Designing a minibinder against Immunity protein 44

The target is Immunity protein 44 from Bacillota: MDFDKSSIEEEYAGQDRYRIVICGANSYDKKYYFNKKFDNLPTNIKEELHIICVLFTEEAGGIFTISFTPFGHIEFDTRHEEGDLLYDEISARLLIKEIRMRKREMLDALSIYFRVTFLHQNPADLIENYEEEEP

The starting binder is: METREERRKKLKDVMDAIAGLFLLHRILNGLFEKKEFFKELVEEFNKKFDEYVDNPEALEKFHERQLELLEDAPEMQEIWRKLFGQLFE

Structure prediction before any mutation:
């Protein structure tokens, strides 16, 4: 692991064959990473993702990333250094649950965006399915 | 130096990028005001895709027409201009 700059960027950008990292925050070096592949997302969405990641690591510590799975679902990943007594795993799990609840619409929209843009799925099919799932 | 297959892929990738962003805006903003516009756009593109690959004049007219249809949706028009415009550079 390199102490140098951009450790999240270097570690996650295009390295994981099963996941594509959108963004992440590292509480140990106080850095935020955003994947340039998604630069065309609206500015307000990128700002919200930034806030989510930074607030998460301020509350729970460690390293937090938001990623797309190969099927286009949103996944959250947390890690911490060995011996980090300040990392709060219980708070991390509660925060992830809260994010999924409070930001459900944004996360669903991001999933659909990825599936159309990068997985080339038919937009008409995705609109139909999304509208059926809304309460 | 682009082959036909490379032009075809580039056009498809640009349209899927635009479609993904349009859907994201529809979901988050509650409504893309012209719901029929999006469905007609997808249908027209799929129907005339090979023509747009092979005919630069038709492609340019398609581009200009979409900019006109998006005059009342400036954020979506900007997305279209930024991404689709790349095909002419």
């Amino acid at each position: 692991m390199d102490f140098d700059k951009s450790s999240i960027e270097e570690e996650y950008a295009g390295q994981d064959r099963y996941r594509i990292v959108i963004c992440g925050a590292n509480s140990y070096d106080k850095k935020y990473y955003f994947n340039k592949k998604f630069d065309n997302l609206p500015t307000n969405i990128k700002e919200e993702l930034h806030i989510i990641c930074v607030l998460f690591t301020e509350e729970a510590g460690g390293i937090f990333t938001i990623s797309f799975t190969p099927f286009g679902h949103i996944e959250f990943d947390t890690r911490h250094e060995e011996g980090d007594l300040l990392y709060d795993e219980i708070s991390a799990r509660l925060l992830i649950k809260e994010i999924r609840m409070r930001k459900r619409e944004m996360l669903d929209a991001l999933s659909i965006y990825f599936r159309v843009t990068f997985l080339h799925q038919n937009p008409a099919d995705l609109i139909e399915n999304y509208e059926e799932e809304e309460p | 130096m682009e082959t036909r297959e490379e032009r075809r892929k580039k056009l498809k990738d640009v349209m899927d990028a635009i479609a993904g962003l349009f859907l994201l805006h529809r979901i988050l903003n509650g409504l893309f005001e012209k719901k029929e516009f999006f469905k007609e756009l997808v249908e027209e593109f799929n129907k005339k895709f090979d023509e747009y690959v092979d005919n630069p004049e038709a492609l340019e007219k398609f581009h200009e027409r979409q900019l006109e249809l998006l005059e009342d949706a400036p954020e979506m028009q900007e997305i279209w201009r930024k991404l689709f415009g790349q095909l002419f550079e």

All structures and binding effects here are computed, and would need experiments to confirm them.

1. We begin with D16E, in the binder's first helix. D16 rests against target H120 and hydrogen-bonds to it, and also makes a backbone hydrogen bond with target T117. For this binder, D16E is predicted to hinder binding severely, so the starting design remains the incumbent. E16 keeps the H120 contacts but loses the T117 bond, and binder H25 comes off target P42. The charge is unchanged, so the extra length probably upsets a close fit.

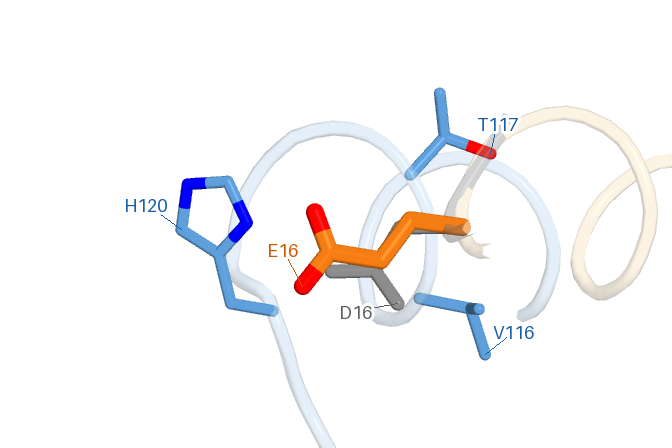
D16E beside target V116, T117 and H120, with the old side chain gray, the new one orange and target residues blue. Here and below, any dashes link polar atoms that lie close in one sampled model; the text counts only contacts that most of the models share.

2. The next candidate is G20T, a turn along the same helix, where glycine only grazes target Y113, V116 and T117. Let's talk about its effect: G20T is predicted to hurt binding badly, and it is dropped. The candidate cannot be placed reliably on the target. A likely reason is that the helix passes too close here to leave room for a branched side chain.

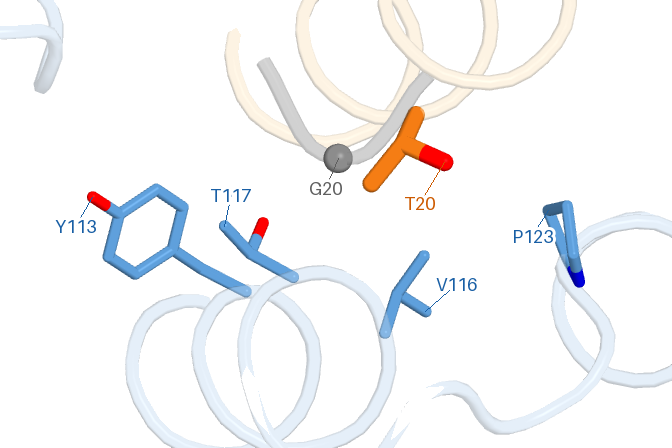
G20T with target Y113, V116, T117 and P123.

3. Now take F32K/F37R, in the second helix, where neither phenylalanine has a lasting contact with the target. F32K/F37R improves predicted binding and becomes the incumbent. K32 just brushes target E131, and R37 makes no consistent contact. Binder K35, however, now lies against target I127 and E128 and forms a salt bridge with E128, while binder H25 leaves target P42. Extra positive charge may suit this acidic stretch of the target, though we cannot credit either edit alone.

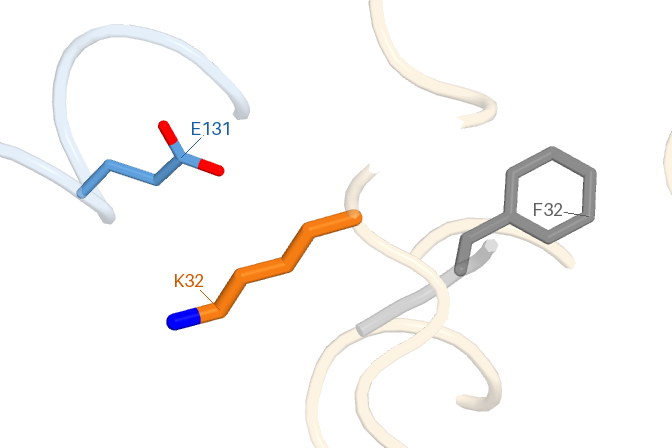
F32K near target E131, with the old binder laid onto the new pose.

4. R26M changes a first-helix arginine that leans on target I127 and forms a salt bridge with target E131. For this binder, R26M is expected to help binding, and it joins F32K/F37R in the incumbent. M26 gives up the bridge but stays on I127, and binder D16 gains contact with target V116. Perhaps a nonpolar side chain is a better neighbor for I127, especially with binder K35 already paired to E131.

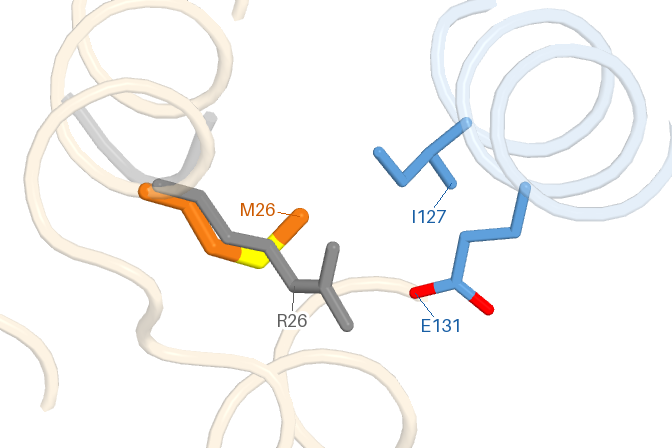
R26M with target I127 and E131.

5. K39Y replaces a second-helix lysine that lies along target A124 and I127 and forms a salt bridge with target E128. Let's talk about the result: predicted binding hardly changes, and the incumbent stays. Y39 keeps the packing without the bridge. Elsewhere, binder D16, A19 and K35 lose touch with target V116, P123 and I127, respectively. The bridge seems dispensable, as charge pairs competing with water often are.

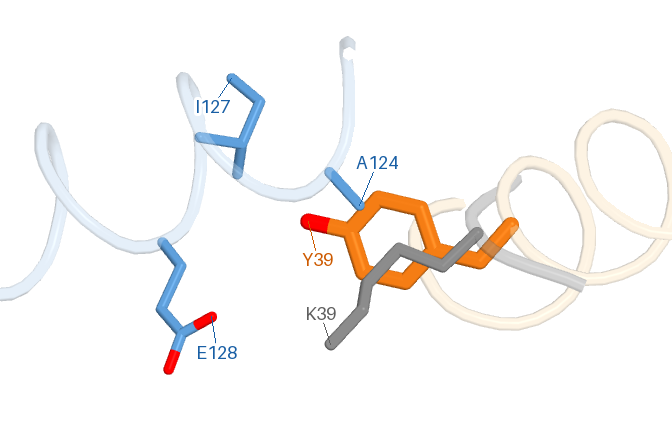
K39Y with target A124, I127 and E128.

6. L23A/I27V shortens two side chains on the first helix. L23 sits against target I112, P123 and I127, while I27 meets target E105, A109, I127 and Y130. L23A/I27V has essentially no effect on modelled binding and is not kept. A23 reaches only I127, and V27 only A109 and Y130. Binder D16 also loses target V116, and binder K39 loses target I127. The contacts do not explain why shedding this packing costs so little.

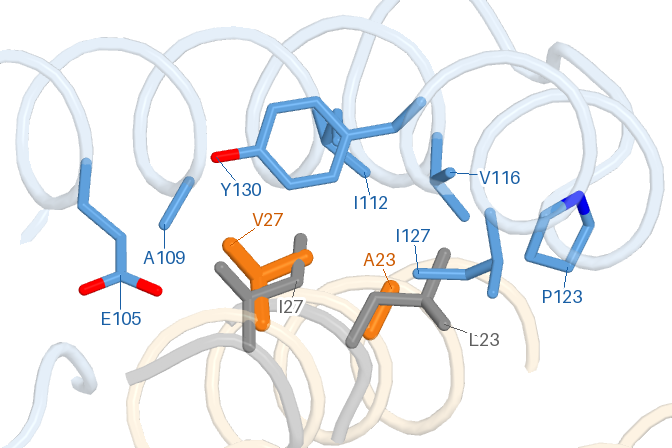
L23A/I27V among target residues including A109, I112, P123, I127 and Y130.

7. D13N removes the charge from a first-helix aspartate that only skims target H120. For this binder, D13N is predicted to be roughly neutral, so we keep the incumbent. N13 skims H120 in the same way, which suggests that this position is too peripheral for its charge to matter much.

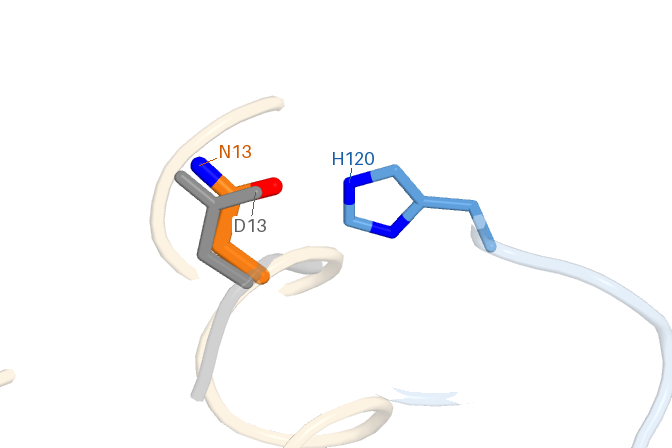
D13N beside target H120.

8. L23M puts a flexible, unbranched side chain where leucine meets target I112, P123 and I127. Let's talk about what that does: computed binding is about the same, and leucine stays. M23 keeps those partners and adds target L126. Binder I27 and F38 gain target I112 and I127, respectively, while binder D16 and A19 lose target V116 and P123. Together with the alanine candidate, this suggests a patch that accepts nonpolar side chains of quite different sizes.

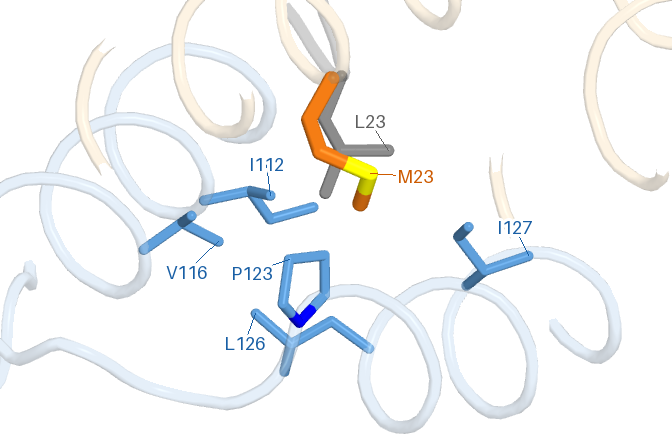
L23M with target I112, V116, P123, L126 and I127.

9. V42L enlarges a second-helix valine that rests on target P123. V42L leaves predicted binding about where it was and is set aside. L42 touches both P123 and target A124, and binder K32 forms a salt bridge with target E134. Meanwhile, binder K39 comes off target A124 and I127, and binder D16 off target V116. The gains and losses may simply cancel.

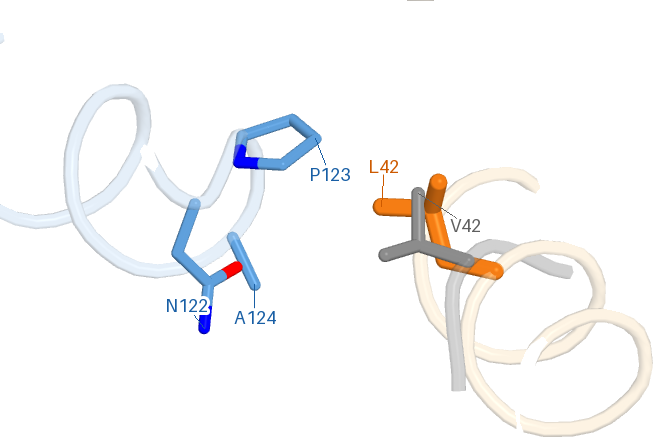
V42L with target N122, P123 and A124.

10. K39M returns to the lysine that contacts target A124 and I127 and pairs with target E128. For this binder, K39M is expected to be about neutral, and the incumbent stands. M39 lacks the salt bridge but covers target P123, A124 and I127, while binder D16 and A19 lose target V116 and P123, respectively. Lysine, tyrosine and methionine all offer a hydrocarbon surface, which may be why they are interchangeable here.

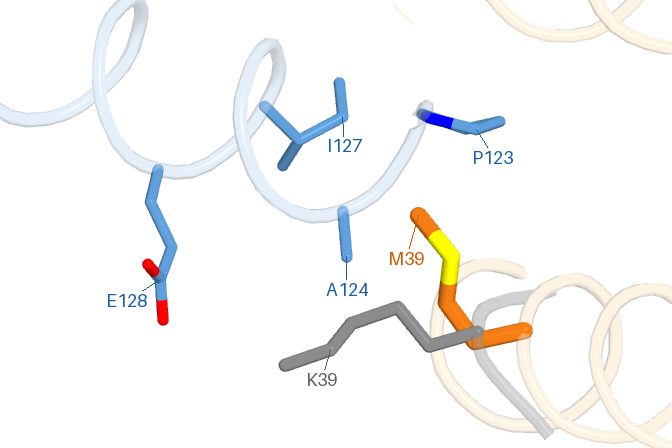
K39M with target P123, A124, I127 and E128.

11. L24K changes a first-helix leucine that nestles among target P42, A109, L110 and Y113. Let's talk about how it fares: it is predicted to hurt binding greatly, so L24 stays. No dependable bound arrangement emerges for this candidate. Lysine would probably have to shed water and bury its charge in a largely nonpolar pocket, with no acidic partner among those residues to compensate.

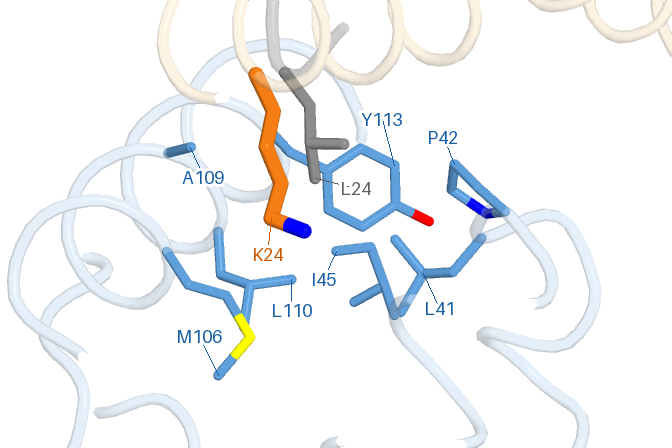
L24K laid onto the earlier design's pose, among target residues including P42, A109, L110 and Y113.

12. A19M lengthens a first-helix alanine that touches target P123. A19M has no appreciable effect on computed binding and is not carried forward. M19 rests on the same proline and finds no new partner, so its extra atoms probably add little buried surface.

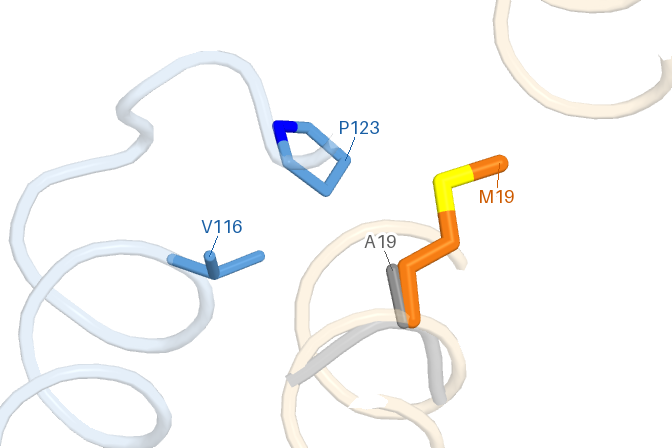
A19M with target V116 and P123.

13. F38M replaces a second-helix aromatic ring that also lies against target P123. For this binder, F38M is modelled as roughly neutral, leaving the incumbent in place. M38 makes only glancing contact with target P123 and I127. Binder I27 gains target I112, while binder D16 and K39 lose target V116 and I127, respectively. The ring appears inessential, perhaps because other binder residues also cover the proline.

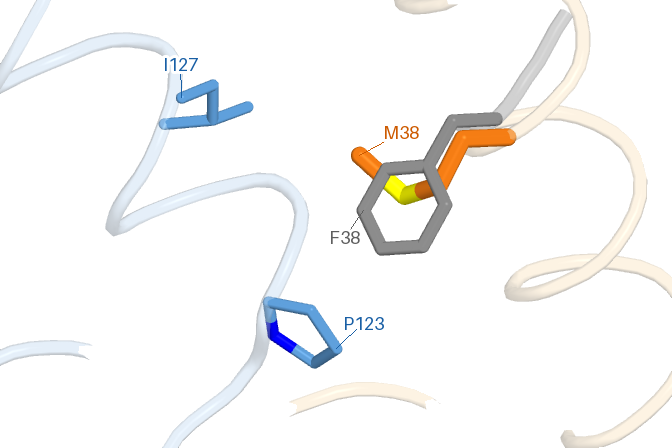
F38M with target P123 and I127.

14. E75Q takes us to the fourth helix, where glutamate hydrogen-bonds to the backbone and side chain of target T43. Let's talk about the outcome: predicted binding barely moves, and we keep E75. Q75 has no persistent contact with the target. Those hydrogen bonds may be worth little more than the bonds to water that would replace them.

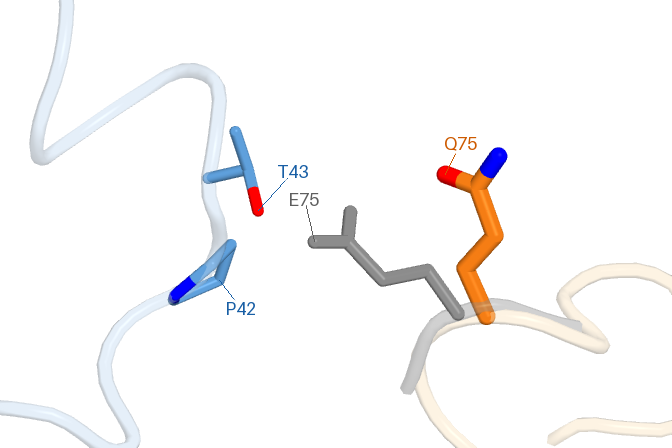
E75Q with target P42 and T43.

15. G20F/F38L edits the first and second helices together. G20 lies just within reach of target Y113, V116 and T117, and F38 rests on target P123. G20F/F38L sharply weakens predicted binding and is discarded. There is no trustworthy model of the complex from which to read new contacts. Crowding at position 20 is the likelier cause, given the results for G20T and F38M, but this candidate does not separate its two edits.

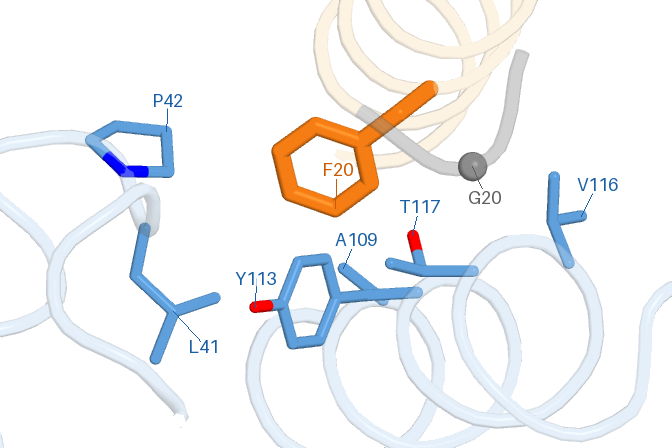
G20F with target L41, P42, A109, Y113, V116 and T117.

16. L28I/K32T changes a first-helix leucine that contacts target I45, E105, M106 and A109, along with the second-helix lysine that brushes target E131. For this binder, L28I/K32T is predicted to be about neutral, and it is not adopted. I28 loses E105 but holds the nonpolar partners, while T32 has no regular contact. Preserving that hydrophobic patch may be enough, and a positive charge at position 32 does not seem essential in this combination.

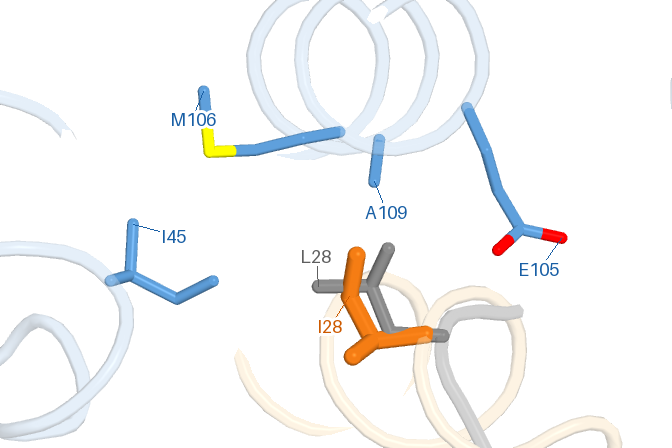
L28I with target I45, E105, M106 and A109.

The best design overall carries R26M/F32K/F37R. It is predicted to bind far better than the starting design, with a confidently modelled interface.

Its sequence is: METREERRKKLKDVMDAIAGLFLLHMILNGLKEKKERFKELVEEFNKKFDEYVDNPEALEKFHERQLELLEDAPEMQEIWRKLFGQLFE

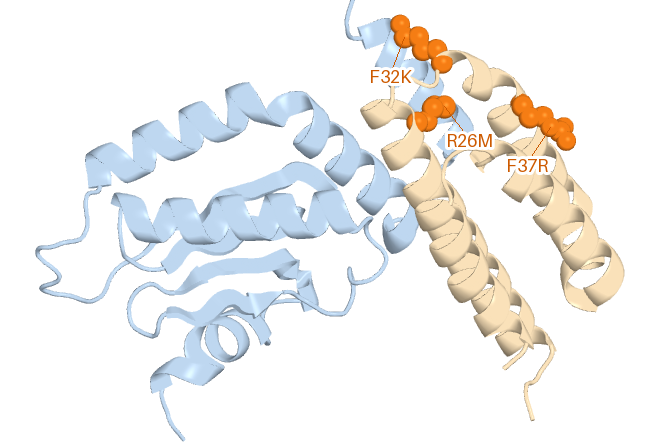
The final complex, with the target pale blue, the binder pale orange and the side chains of R26M/F32K/F37R as orange spheres.

So what does this target want? The predictions favor a first helix that lies close against a largely nonpolar surface. The clearest preferences on the binder are a short aspartate at 16, hydrogen-bonded to target H120, glycine at 20, facing target Y113, V116 and T117, and a hydrophobic leucine at 24, among target P42, A109, L110 and Y113. Binder L21, L23, I27 and L28 extend this face, with some freedom of nonpolar size or shape at 23, 27 and 28. At 26, methionine against target I127 is favored over a salt-bridging arginine.

The binder's second helix covers target P123 with F38 and V42, and presents K35 and K39 to the acidic stretch around target E128 and E131. Here the predictions favor K32 and R37, taken together, over the phenylalanines. The fourth helix adds nonpolar contacts with target N40 and P42, although no candidate tests them.

Larger side chains at 19 or 42 bring no clear predicted gain, and the K39 salt bridge and E75 hydrogen bonds each appear optional. What the predictions argue against is lengthening D16, adding bulk at G20 and putting a positive charge in place of L24.